Biochemist: The target is a putative DNA recombinase from Bacillota, possibly just one domain of it: MKYVPESDFEYAFVTMMNKLIFGHAVVLKPLLVSLRRMSSDDTLESIQAIDKKLEENVEQRNVLVGLMTKKYLEPAVYNKSNNELLQEAERLRRQKESITRFLNNDFQNLSEVSALLQYATKASMLEGFDGELFARFVERVLVYSRAEIGFELKCGITLKERLVG

The starting minibinder is: MSEEDVREAYREFLREVRRVQGASLAAAIELLDRLWDWVQRVEREEGISIRWMRSAFNEVDEEFEREEQ

Computed backbone of the complex, before any changes:
Amino acid sequence: MKYVPESDFEYAFVTMMNKLIFGHAVVLKPLLVSLRRMSSDDTLESIQAIDKKLEENVEQRNVLVGLMTKKYLEPAVYNKSNNELLQEAERLRRQKESITRFLNNDFQNLSEVSALLQYATKASMLEGFDGELFARFVERVLVYSRAEIGFELKCGITLKERLVG
Amino acid sequence: MSEEDVREAYREFLREVRRVQGASLAAAIELLDRLWDWVQRVEREEGISIRWMRSAFNEVDEEFEREEQ
Repeated sequence: MKYVPESDFEYAFVTMMNKLIFGHAVVLKPLLVSLRRMSSDDTLESIQAIDKKLEENVEQRNVLVGLMTKKYLEPAVYNKSNNELLQEAERLRRQKESITRFLNNDFQNLSEVSALLQYATKASMLEGFDGELFARFVERVLVYSRAEIGFELKCGITLKERLVG
Repeated sequence: MSEEDVREAYREFLREVRRVQGASLAAAIELLDRLWDWVQRVEREEGISIRWMRSAFNEVDEEFEREEQ
């Protein structure tokens, strides 16, 4: 088990944050611009198209039930057609869930990069450890060795800092 | 080294950042570490304070932002 002395961890955090504050135009601003350029209306349009197809699928299954109730369809024809529609609905739901999960992750990362950049452009350089700041922007700390840790930020990037006294 | 030399060196760093924008995050982080190391050397060897450099670099940052519009 490797524990890092609290003072070493605190210095590493202050150093990491001061680098980001000092060089926000080097890392954070380009990252934000890149994420905004990669955001796409195509993803939202795909979700809307899937929802429309799911709605049509429900309407088609209602028509089949109505025809079966009026005895216009043999049970075997109904079962085959209904099963095909149910399989298609499940495929569409899985597709929507995948796209929605991807979209939510992108929006969260974009929001967190924007928040960190807004802080960094206004901030004075840190003179000491700030626990509220750490809690705001850091997701978790990764200990690689006695000499190196990583700060996994809520915005999705991981920054490594060396531990040296 | 003069204060204007420091500003121009930072402008060159920002031009490199623009050239690698969208290429990789790892490249941007390497540029940040290089900038930080250089800034530390300038303070130690030339006596130019990090606080002054922070303010000066903010001015250069604003110049580059105006060019993007």

Every structure and binding effect here is computed rather than measured.

What happens in the first trial, with Q21S/L35A in the binder?

Structural biologist: The modelled interface deteriorates. Loop residue Q21 rests against target P30, whereas serine finds no steady partner. On helix 2, alanine barely reaches target F22, which L35 packed against. Binder I50 and M53 also lose F22, so the shorter side chains may loosen the surrounding packing.

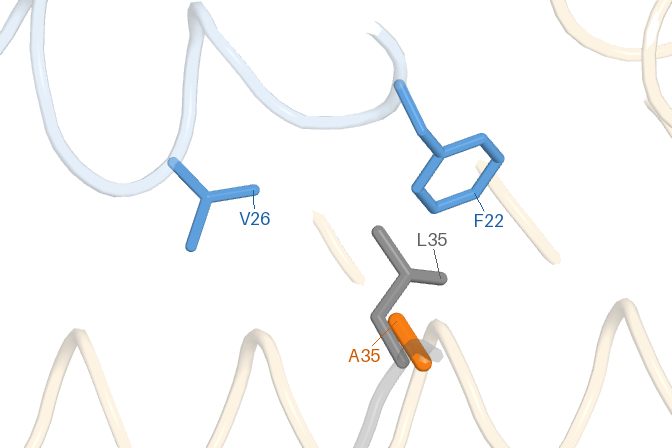
L35A beside target F22 and V26, with the old side chain gray, the new one orange and target residues blue. In every panel, a dashed line is a polar contact in that particular model; some don't hold up in repeat predictions, and the text doesn't count them.

Biochemist: Back on the starting design, what about A28Q/F57Q?

Structural biologist: That ranks far lower, with no reliable binding arrangement. A28 only grazed target V26 and V27, while F57, on helix 3, packed against target F22. Losing that aromatic pairing is a plausible cause, but the changes aren't separated.

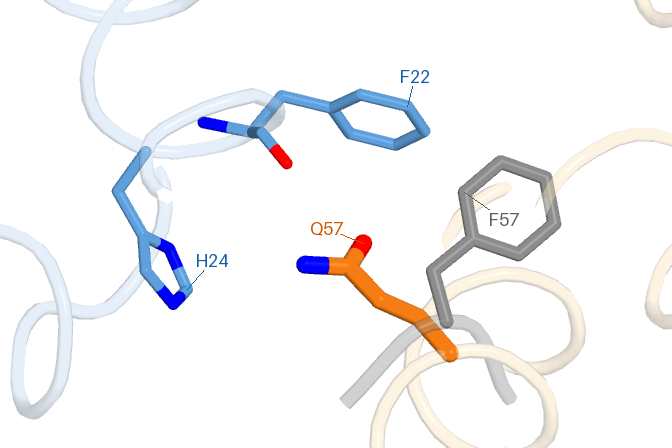
F57Q near target F22 and H24, with the variant laid onto the earlier pose.

Biochemist: And L32Y/F57W?

Structural biologist: The pair is predicted to diminish binding sharply. L32, on helix 2, lay against target K19, G23, V26 and V27. Tyrosine keeps K19 and V27, reaches L20 and L159, and hydrogen-bonds to E161, while binder W57 stays on F22. The whole binder shifts, however, perhaps to accommodate the extra bulk.

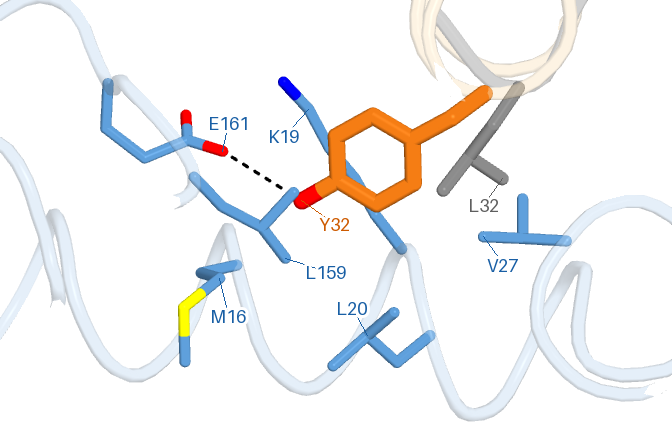
L32Y near target K19, L20, V27, L159 and E161, with the old binder laid onto the new pose.

Biochemist: How does L14R/R54Y fare?

Structural biologist: It ranks lower. Position 14, on helix 1, barely meets the target either way. R54, on helix 3, packs against target I21 and F22 and hydrogen-bonds to the backbone of A120 and A123. Tyrosine keeps the packing and adds M125, but drops the A120 bond, which may contribute.

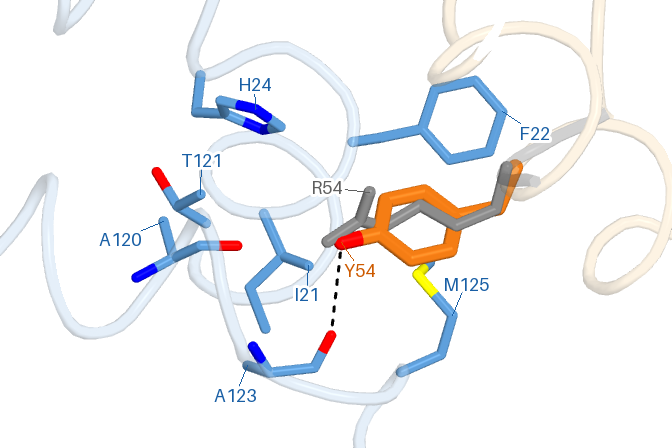
R54Y among target I21, F22, A120, A123 and M125.

Biochemist: What does I29Y/R54L do?

Structural biologist: The modelled interface deteriorates badly. On helix 2, Y29 retains isoleucine's contact with target L159, adding K19 and a hydrogen bond to E161. Leucine at 54 touches only target F22, and its side chain cannot hydrogen-bond. The binder shifts, and new salt bridges to target R162 apparently don't compensate.

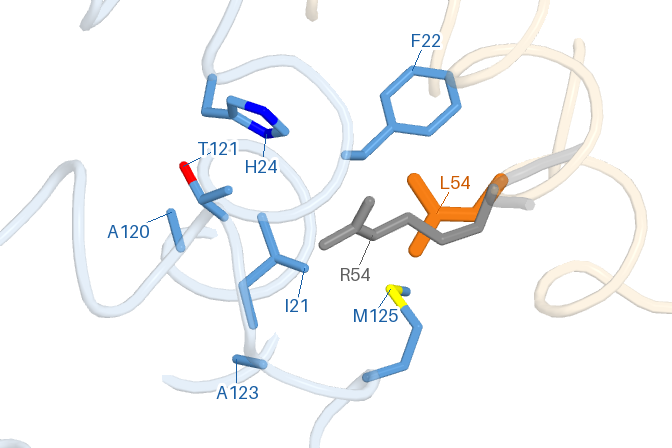
R54L near target I21, F22, A120 and A123.

Biochemist: Next is W36Q/D61H.

Structural biologist: This is predicted to be very harmful, leaving no trustworthy pose. W36, on helix 2, spread across target N18, K19, F22 and M125, while D61, on helix 3, only brushed H24 and A25. Removing the broad indole ring is the likelier culprit, though that is an inference.

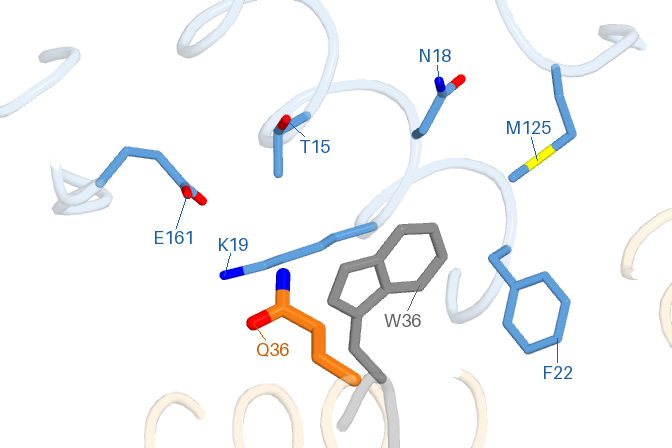
W36Q near target N18, K19, F22 and M125, with the variant laid onto the earlier pose.

Biochemist: What comes of V17A/A28L?

Structural biologist: The modelled interface improves, making this the current lead. On helix 1, A17 still packs against target V26, and on helix 2, L28 reaches P30, which alanine didn't. Binder L31 gains V26, L35 moves from F22 to V26, and L25 meets target L31. This hydrophobic patch may fit more snugly, but neither change alone gets the credit.

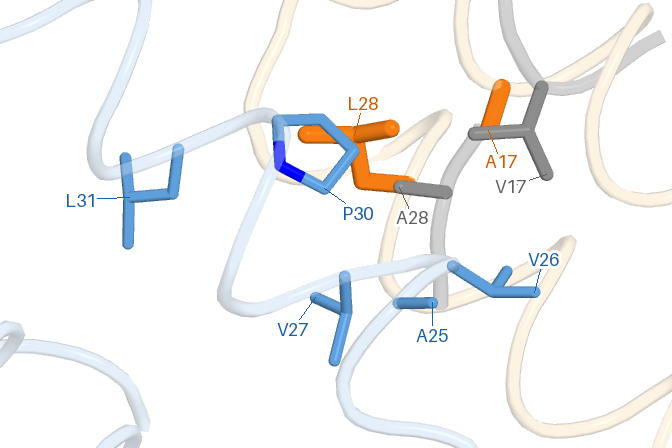
V17A/A28L beside target V26, V27, P30 and L31.

Biochemist: On that background, how about W36V alone?

Structural biologist: It is predicted to diminish binding. Valine retains target K19 but loses N18, F22 and M125. Hydrophobic character alone seems insufficient here: the site probably needs tryptophan's reach and flat surface.

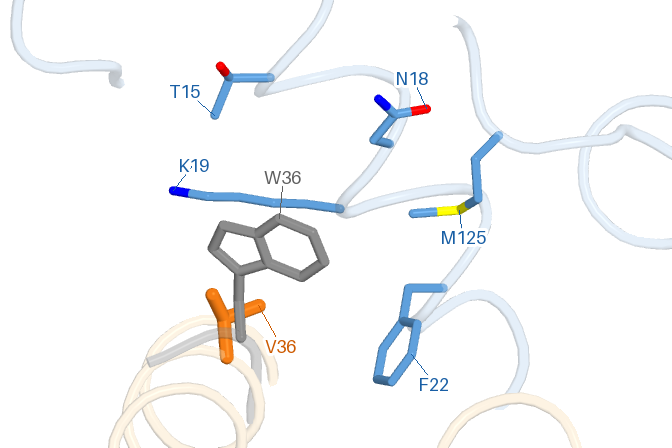
W36V facing target N18, K19, F22 and M125.

Biochemist: And D33Q/W36K?

Structural biologist: That ranks much lower, and no dependable pose emerges. D33, on helix 2, formed a salt bridge with target K19. Glutamine removes the negative charge, while lysine replaces the indole with a positive charge near K19. Both could hurt.

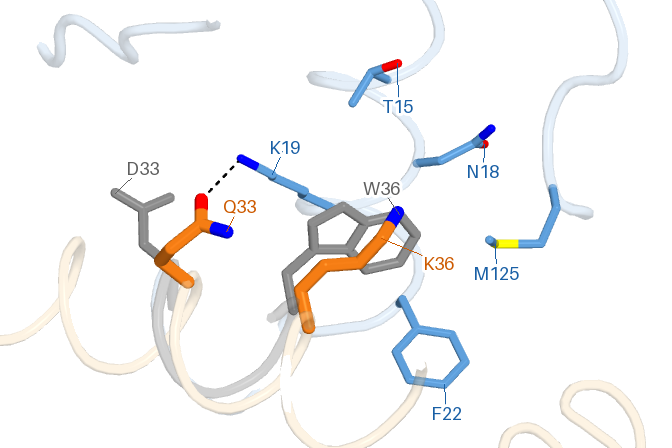
D33Q/W36K near target N18, K19, F22 and M125.

Biochemist: What about E65D, on helix 3?

Structural biologist: It is predicted to be harmless, with no real gain, so the current lead stays. Aspartate preserves glutamate's salt bridge to target K29, suggesting that this flexible lysine accommodates either length of acid.

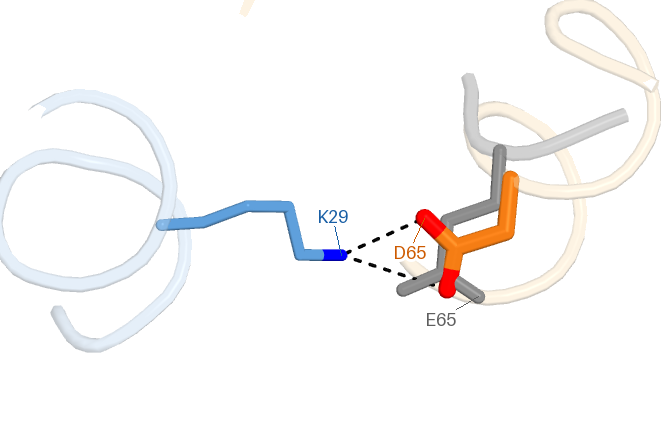
E65D beside target K29.

Biochemist: How does Q21I/V39F turn out?

Structural biologist: The modelled interface deteriorates. Binder I21 extends the contact with target P30 to V33 and S34. On helix 2, F39 meets target F22 as valine did, and binder L35 regains F22 too. These added contacts don't explain the decline.

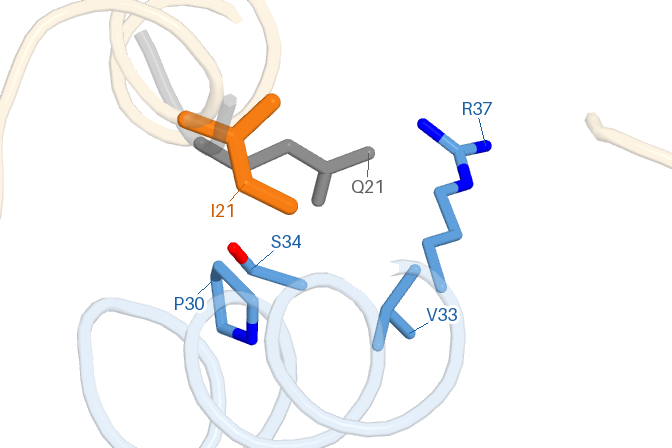
Q21I alongside target P30, V33, S34 and R37.

Biochemist: And L35P?

Structural biologist: It is predicted to be severely harmful, with no convincing placement of the binder. L35 packed against target V26. Proline lacks the amide hydrogen needed within a helix, so it probably distorts helix 2, which carries W36 right next door.

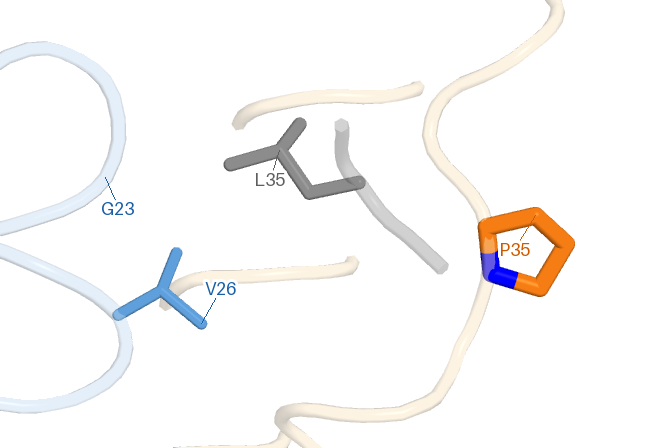
L35P near target G23 and V26, with the variant laid onto the earlier pose.

Biochemist: What does L32G do?

Structural biologist: It is predicted to boost binding and becomes the current lead. Leucine contacted target K19, G23 and V27, whereas glycine only skims V26 and V27. Binder L28 now also reaches target L31. Glycine usually destabilizes helices, but removing bulk here may let the two surfaces settle together more comfortably.

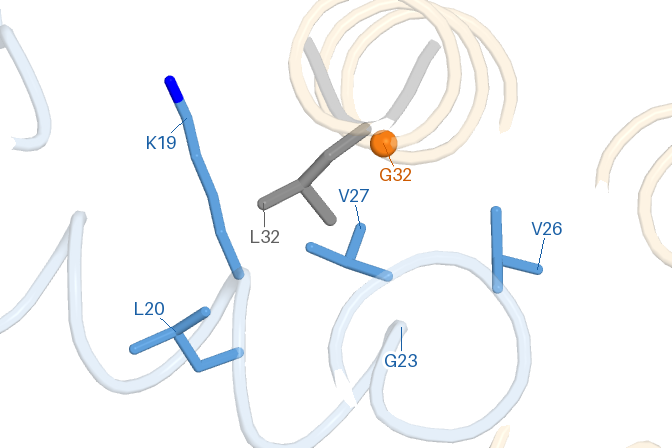
L32G opposite target K19, G23, V26 and V27.

Biochemist: With that glycine in place, what about F13W/I50L?

Structural biologist: It ranks about level and isn't kept. Position 13, on helix 1, hardly meets target V26 with either ring. On helix 3, L50 keeps isoleucine's contact with target F22 and adds M125, without evident benefit.

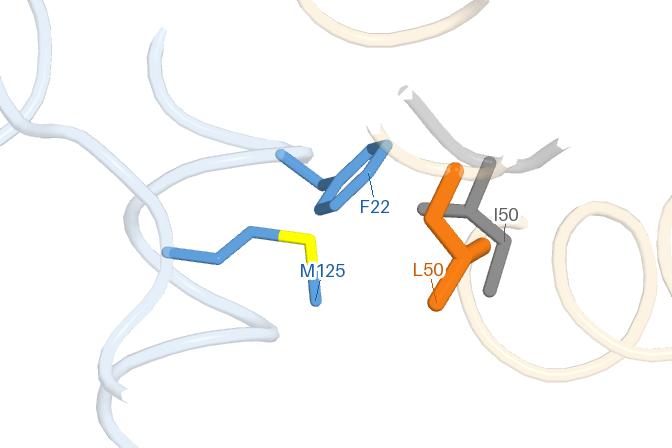
I50L beside target F22 and M125.

Biochemist: How about L14R/L28Q?

Structural biologist: This ranks higher and takes over as the current lead. R14 packs against target A25 as leucine did, despite lying near positively charged K29. Q28 keeps target P30 but releases L31. Elsewhere, binder I50 gains M125, R54 gains I21, and D61 hydrogen-bonds to H24. Similar gains brought nothing in the previous trial, so the cause is unclear. Both new residues also appeared in lower-ranking pairs earlier, showing why a pair's outcome can't be assigned to each member.

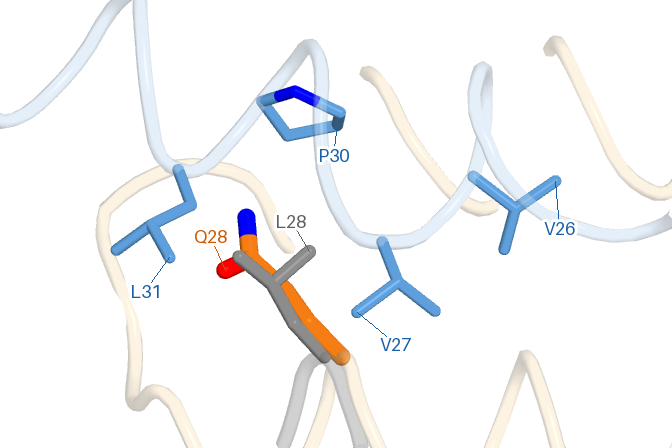
L28Q near target V26, V27, P30 and L31.

Biochemist: What happens with Q21N?

Structural biologist: The modelled interface is about as good as before, and glutamine stays. Q21 lies against target P30 and V33, while the shorter asparagine barely reaches P30. That loop contact therefore seems to contribute little.

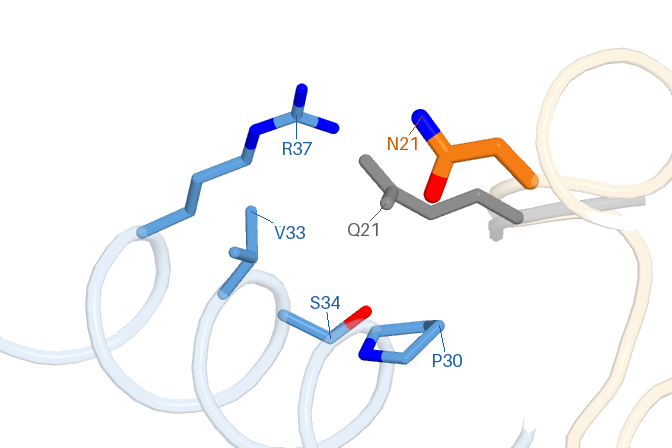
Q21N near target P30, V33, S34 and R37.

Biochemist: And I50Y?

Structural biologist: It is predicted to be harmless but no better, so it isn't carried forward. Tyrosine covers target F22 and M125 just as isoleucine does, although binder D61 loses its hydrogen bond to H24. Position 50 appears to accept varied hydrophobic shapes.

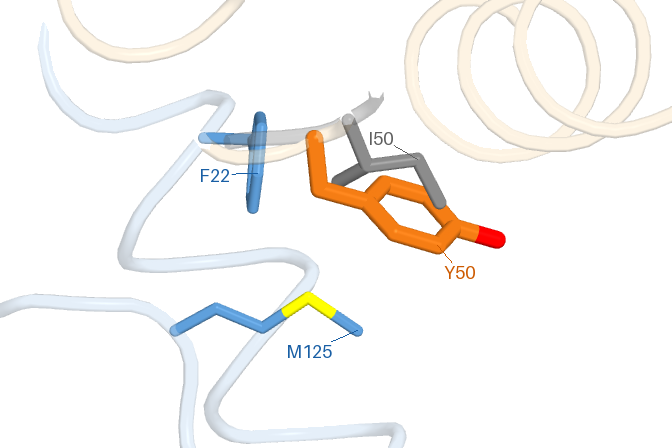
I50Y against target F22 and M125.

Biochemist: What about L31Y/G32I, on helix 2?

Structural biologist: The modelled interface deteriorates sharply. Binder L31 packed against target V26, whereas tyrosine hydrogen-bonds to its backbone. I32 fills glycine's space, contacting target V27 and L31. The pose shifts, and binder L25 loses target I157. Crowding at 32 would fit the earlier trials there, though Y31 may share responsibility.

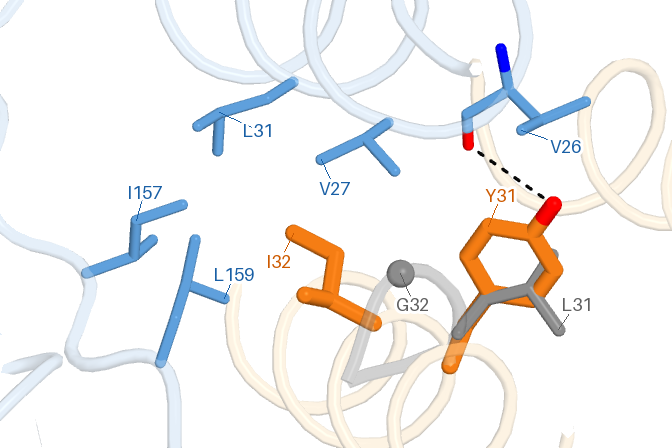
L31Y/G32I near target V26, V27, L31 and I157, with the old binder laid onto the new pose.

Biochemist: How does R54N fare?

Structural biologist: It is predicted to diminish binding, so arginine stays. R54 packs against target I21 and F22 and hydrogen-bonds to the backbone of A120, T121 and A123. Asparagine retains only the F22 contact. It is polar, but probably too short to reach those carbonyls.

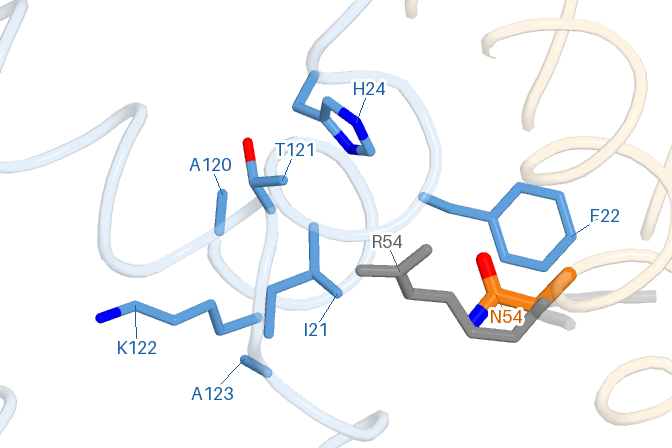
R54N near target I21, F22, A120, T121 and A123.

Biochemist: Which design comes out best overall?

Structural biologist: The one carrying L14R/V17A/A28Q/L32G. It ranks far higher than the start and has a confidently predicted interface. Its sequence is: MSEEDVREAYREFRREARRVQGASLAAQIELGDRLWDWVQRVEREEGISIRWMRSAFNEVDEEFEREEQ

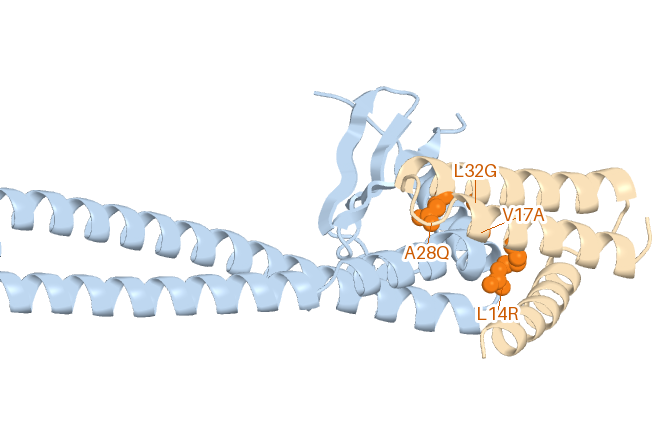
The final complex, with the target pale blue, the binder pale orange and side chains that differ from the start as orange spheres.

Biochemist: So what does this target want from a binder?

Structural biologist: The predictions favor surrounding target F22 with hydrophobic side chains, here binder W36, V39, I50 and F57. The clearest preferences are a broad aromatic at 36 and arginine at 54, which combines packing with hydrogen bonds to the target backbone. Position 50 is more forgiving.

Opposite target G23, V26 and V27, they favor a tiny residue at 32, with binder A17 and L31 covering V26. Binder L25 and I29 provide aliphatic contacts to target I157 and L159. Acids complement the target's lysines, with D33 pairing with K19 and E68 with K29, while binder R51 pairs with E127, although none of these bridges is tested alone.

The predictions argue against proline within helix 2, bulk at 32, and replacing W36 or R54 with shorter side chains. Extra contacts alone don't ensure a higher rank, and every variant that shifts the pose ranks far lower.